Side-chain edits in a minibinder against a peroxiredoxin family protein

The target is a peroxiredoxin family protein from Granulibacter bethesdensis.

Target sequence: MAVDEARQKQGLGLILLSGDYARVHFGFSLAAGAAALGRNVVIFASAAACPALMRDWSALDGAGRDKDACAKGVAGLDELRDALSLFDIPMILCEAGLKMADLMPQDVLPGVRIGGIAGFLEASQGCQIVSI

Starting binder, the first template: GTMLIKPGNVPEAERLLREDRPVEFELKLDGETLNRVRIAASDSFKSKKYVFHVLLNIARDIGGELILRVQ

The two are predicted to dock like this:
Amino acid sequence: MAVDEARQKQGLGLILLSGDYARVHFGFSLAAGAAALGRNVVIFASAAACPALMRDWSALDGAGRDKDACAKGVAGLDELRDALSLFDIPMILCEAGLKMADLMPQDVLPGVRIGGIAGFLEASQGCQIVSI
Amino acid sequence: GTMLIKPGNVPEAERLLREDRPVEFELKLDGETLNRVRIAASDSFKSKKYVFHVLLNIARDIGGELILRVQ
């Protein structure tokens, strides 16, 4: 059907709301996979997920598991975020979420845009939307 | 040059990534090119290595091929 053919190059809008390390790790992996397969990706993080887009992500729940992942040959969050950057994946950190979490703009990961829901909706027009 | 990535030549590929040259990765599945990822000569070895391994893991996961071209 024509609908299925239209979806082959459809973008992916990824919303991160959970502060659980495993969910963030999977979200970044999904984004990298979609980008590697040639889809346009945009990431929006808010609520408990805001630390995922900070320079220091150690506030994520279960962040200590990253060391175990790396020891087993699984990419850690630093490696995943570097890959997302090389794929030129736009990342938007929710300004309201940043303020509510008492996080400072100067501590945001370089290259991340501080913005809002409207900016995400504009950047993800026509995208498949997934929330984690 | 052009290199089809296999388990046996991953160290050689990493050695080539240390060179200050532009590189291109091509991800293929069943003869179809899914993506081409171009990396500038100015990008760090660390960054090139991270992208290489992300793409390689994806190729393994989907049963595809990863090709490295040093330009």

All structures and binding outcomes described here are computed predictions, not measurements.

The first mutant carries N35V, and predicted affinity holds steady. On the binder's third strand, N35 hydrogen-bonds to the backbone of target A35 and A36 and rests against A36 and G38. Valine keeps only the A36 contact, while binder V37 and I39 reach target L86 and binder E32 nears the like-charged target E5. Gains and losses may cancel, and the template is unchanged.

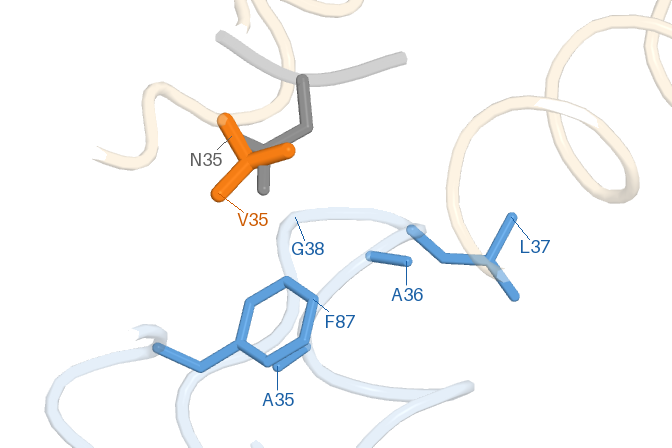
N35V, with the old side chain in gray, the new one in orange and target A35, A36, L37, G38 and F87 in blue. Throughout, dashed lines are the polar contacts of just the one model drawn; the text follows the consensus of the predictions, so the two can differ.

With V54A, in the binder's second helix, predicted affinity falls. V54 only grazes target A32, and the mutant cannot be placed reliably on the target, so its contacts offer no explanation. The template keeps valine.

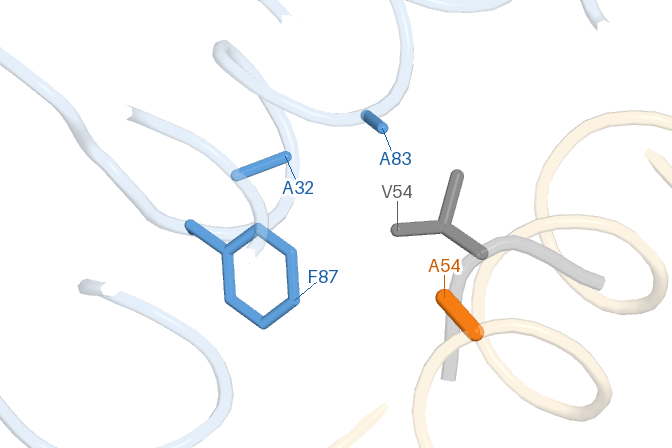
V54A beside target A32, A83 and F87.

Y50I, in the same helix, leaves predicted affinity about level. Tyrosine hardly reaches target E79, whereas isoleucine lies against both E79 and A83. The added contact brings no evident benefit, and the edit is dropped.

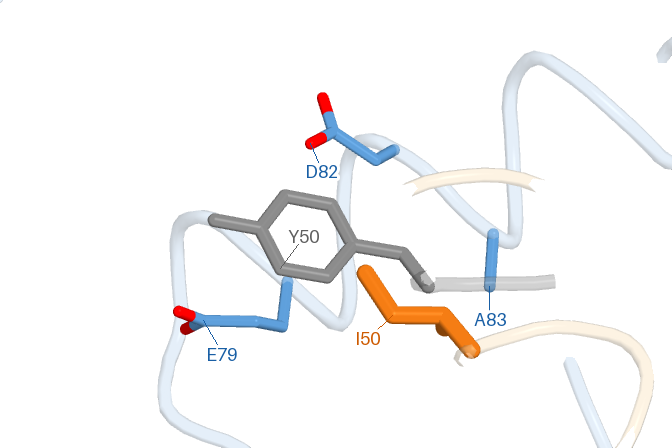
Y50I with target E79, D82 and A83.

The next mutant, Y50F, makes little difference to predicted affinity. Lacking tyrosine's hydroxyl, the ring settles among target A75, E79, L80 and A83. Broader contact with this patch again seems to count for little, and Y50 stays.

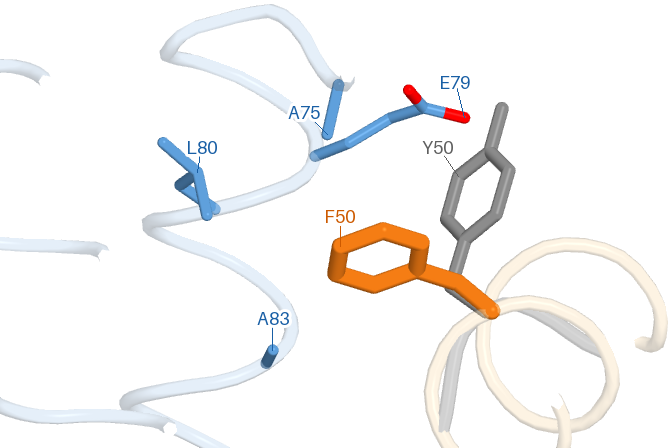
Y50F near target A75, E79, L80 and A83, with the old binder superimposed on the new pose.

For D43V, in a binder loop, predicted affinity is essentially unchanged. Aspartate skims target L86, while valine makes fuller contact. A nonpolar side chain suits a leucine neighbor, but this alone does not displace the template.

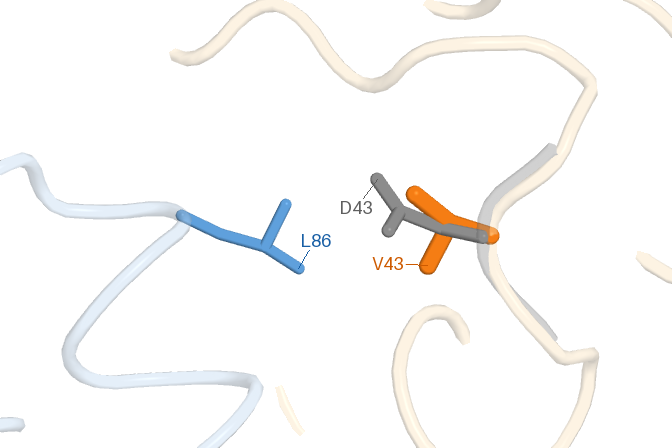
D43V near target L86, with the old binder superimposed on the new pose.

With D43V/V54I, predicted affinity rises. Binder V43 again meets target L86, and I54 reaches target F87, where valine only brushed A32. Since D43V alone is neutral, the gain plausibly comes from isoleucine's extra carbon meeting the aromatic ring, either by itself or together with V43. This mutant becomes the template.

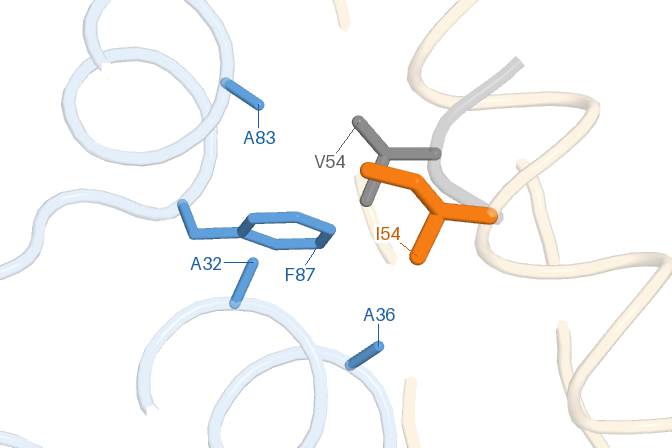
V54I among target A32, A36, A83 and F87.

Y50T comes next, and predicted affinity rises. In the current template, binder Y50 lies across target A75, E79, L80 and A83, of which threonine retains only E79. A small polar residue may sit more comfortably beside that glutamate, but the contacts alone do not explain the gain. T50 is carried forward.

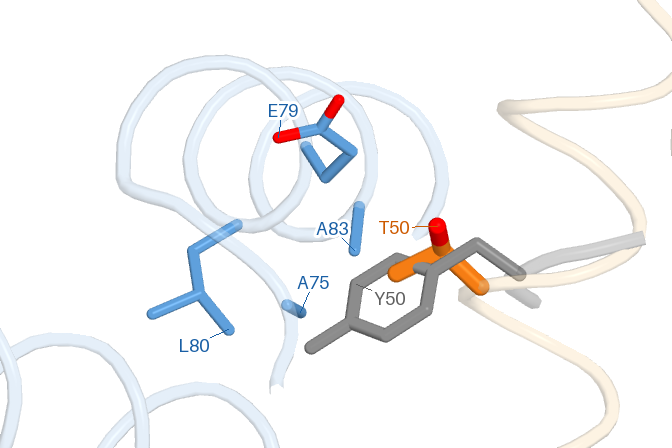
Y50T with target A75, E79, L80 and A83.

On making I58A, farther along the second helix, predicted affinity rises. Isoleucine presses against target G33 and L37, whereas alanine only skirts A36 and L37. Binder N35 also loses its packing against target A36, though its hydrogen bonds persist. Less bulk may let the helix seat more easily, an inference the contacts cannot confirm. A58 joins the template.

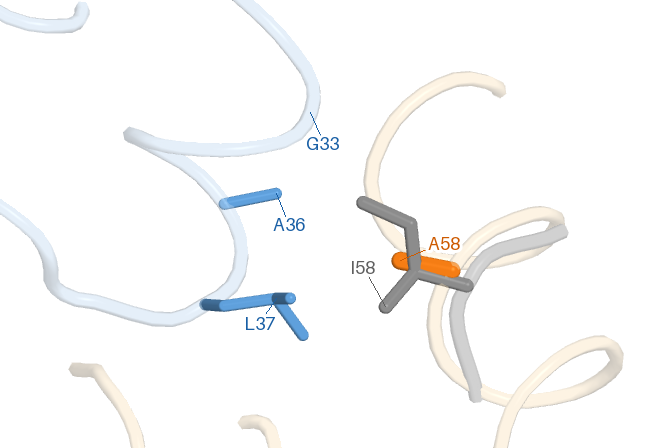
I58A beside target G33, A36 and L37.

In the N35M mutant, predicted affinity falls. Methionine touches target A36 and F87 but cannot replace asparagine's hydrogen bonds to the backbone of A35 and A36. Binder L27 also parts from target L37, and binder L34 loses its backbone hydrogen bond to target K9. The edit is discarded.

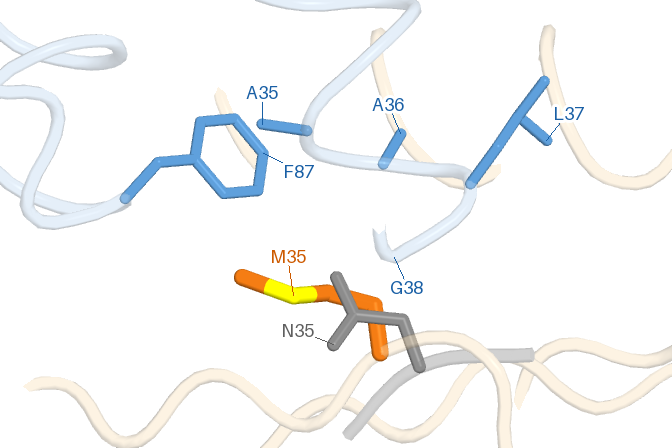
N35M with target A35, A36, L37, G38 and F87.

N35T leaves predicted affinity about where it was. Threonine rests on target A36 and gives up the same hydrogen bonds and binder L27 contact as methionine. Those losses alone therefore cannot explain methionine's result, and its greater length is a likelier cause. The template retains N35.

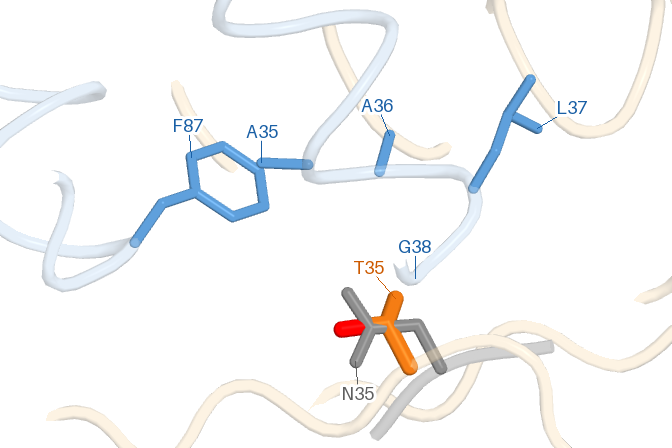
N35T with target A35, A36, L37, G38 and F87.

With K46R, in the second helix, predicted affinity scarcely moves. Lysine forms a salt bridge with target E79; arginine stays against E79 without one, and binder N35 loses its hydrogen bond to target A36. The salt bridge appears dispensable, though K46 remains in the template.

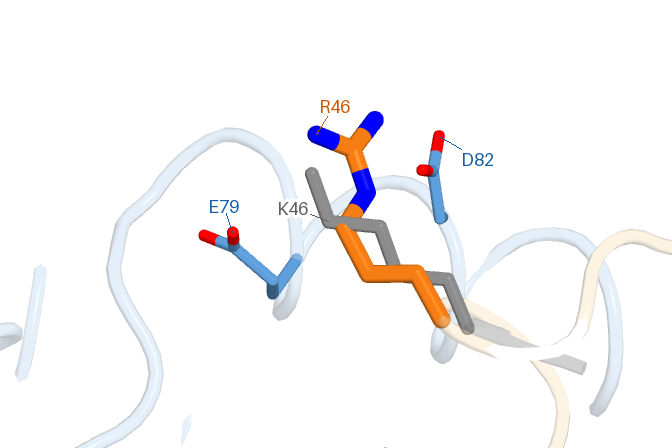
K46R near target E79 and D82.

L55F, on the same helix, has no appreciable effect on predicted affinity. Leucine and phenylalanine both contact target A36 and F87, although the mutant lacks the bond from binder N35 to target A36. This nonpolar patch seems to accept either side chain, and leucine is kept.

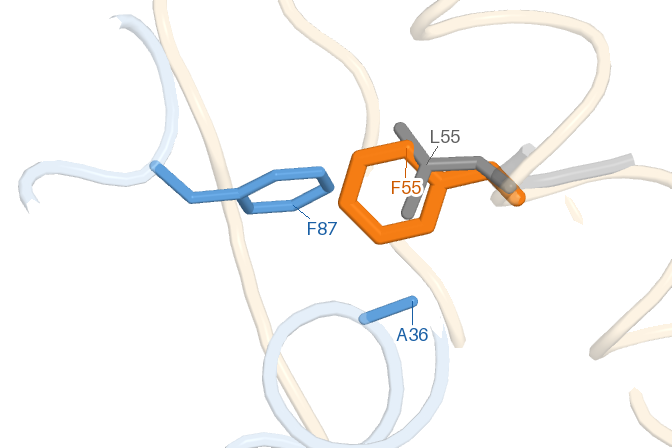
L55F beside target A36 and F87.

For L34R/N35W, both on the third strand, predicted affinity falls sharply. Binder R34 still touches target L37, but loses the backbone hydrogen bond to target K9 and brings a positive charge near that lysine. W35 spreads over target A35, A36, G38 and F87 without asparagine's hydrogen bonds. Binder L27 and V37 also lose touch with target L37 and F87, respectively. Repulsion and crowding may both contribute, and neither edit is kept.

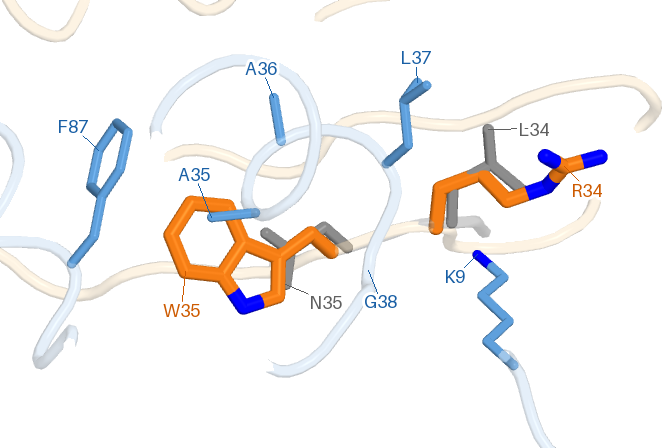
L34R/N35W with target K9, A35, A36, L37, G38 and F87.

When the edit is N35Y, predicted affinity falls. Tyrosine covers target A35, A36, G38 and F87, trading the original hydrogen bonds for one to the F87 backbone. Binder L27 shifts from target L37 to A36, and binder L34 loses its bond to target K9. Given that valine and threonine are tolerated, position 35 seems to need a compact residue. Asparagine stays.

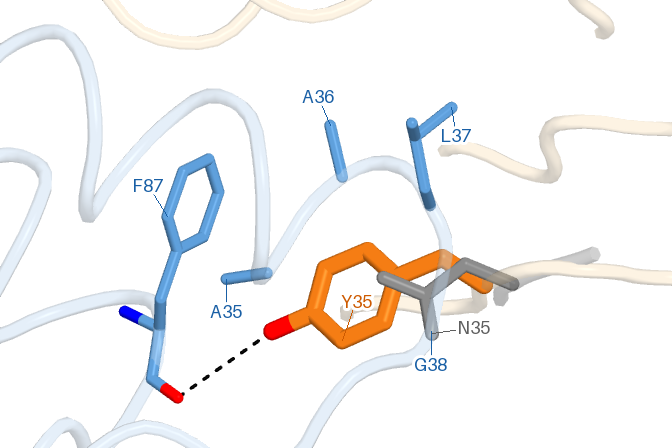
N35Y with target A35, A36, L37, G38 and F87.

L27V, on the second strand, keeps predicted affinity roughly constant. Leucine leans on target L37, while the shorter valine only just reaches A36, and binder N35 loses its hydrogen bond to target A36. The leucine contact appears to contribute little, and the template stands.

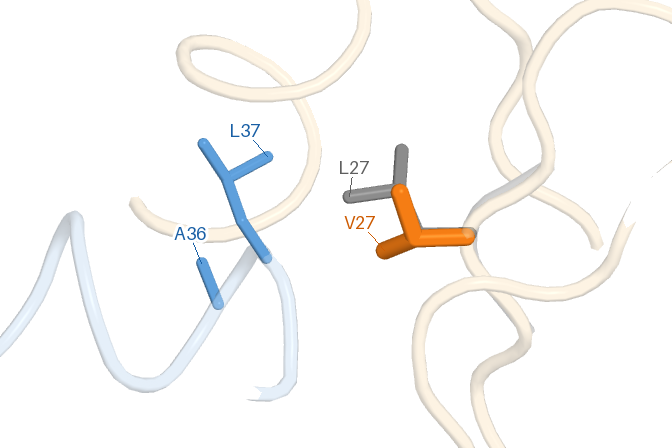
L27V near target A36 and L37.

With I54M/I62F, both in the second helix, predicted affinity falls steeply. Binder M54 keeps the contact with target A32 but exchanges F87 for L80 and A83. F62 settles against target L37, which isoleucine scarcely met, while binder L34 loses contact with that residue. Either the lost F87 contact or crowding around L37 could be responsible, as neither edit is tested alone. Both are dropped.

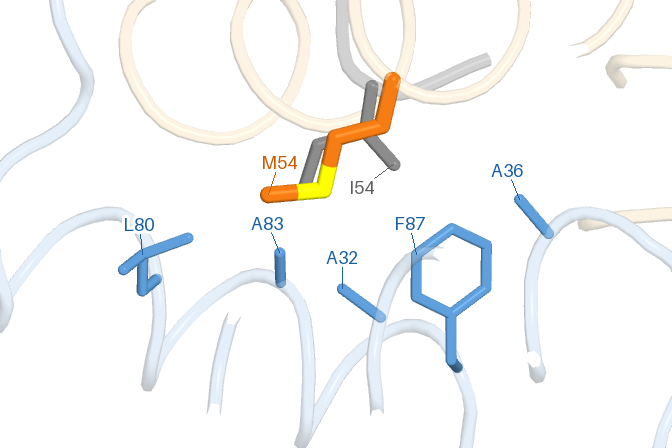
I54M among target A32, A36, L80, A83 and F87.

In the V51Y mutant, predicted affinity falls by a wide margin. From the second helix, both side chains contact target A83, L86 and F87, so the contacts do not account for the drop. A reasonable inference is that this nonpolar recess fits valine but poorly accommodates a large ring with a polar tip. V51 is retained.

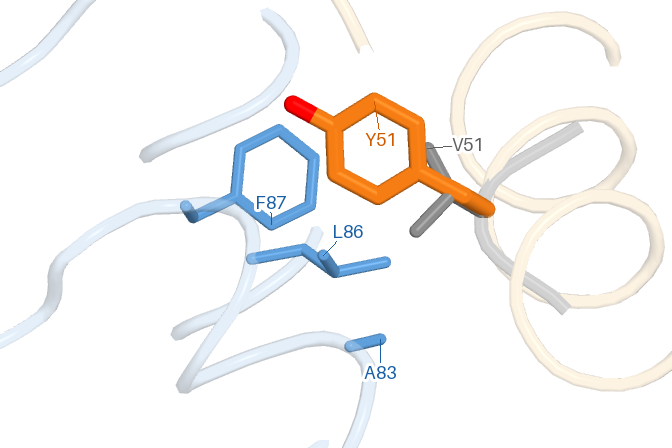
V51Y beside target A83, L86 and F87.

The best design of the series carries D43V/Y50T/V54I/I58A. Its interface is modelled with confidence, and its predicted affinity is far above that of the starting binder.

Final binder sequence: GTMLIKPGNVPEAERLLREDRPVEFELKLDGETLNRVRIAASVSFKSKKTVFHILLNAARDIGGELILRVQ

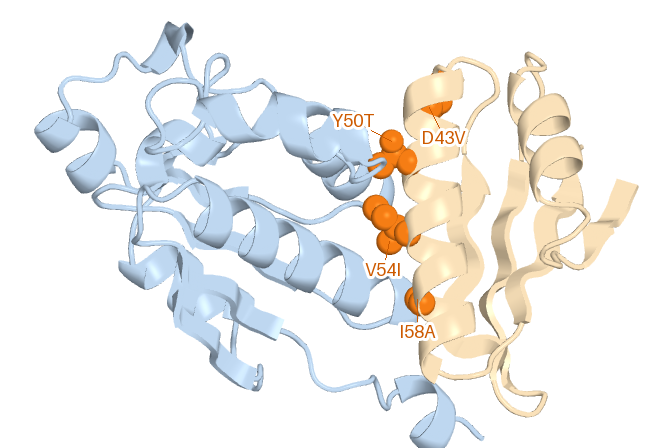
The final complex, with the target in pale blue, the binder in pale orange and the side chains that differ from the start as orange spheres.

Against this target, the predictions favor moderately sized aliphatic side chains over the nonpolar surface formed by target A32, A36, A83, L86 and F87. Binder V51, I54 and L55 carry this contact from the second helix, supported by V37 and V43. Position 51 does much better with valine than tyrosine, position 54 fares best with isoleucine in the combinations tried, and position 55 also accepts phenylalanine. Small residues are preferred at binder positions 50 and 58, namely threonine and alanine, even though they touch less of the target.

On the binder's third strand, L34 and N35 hydrogen-bond to target K9 and to the backbone of target A35 and A36, respectively, although compactness at position 35 seems to matter more than these bonds. Binder K46 pairs with target E79 and can give way to arginine, while binder S47, which is never varied, hydrogen-bonds to target D82. The predictions disfavor long or aromatic residues at binder position 35, tyrosine at 51, alanine at 54, and the combinations L34R/N35W and I54M/I62F.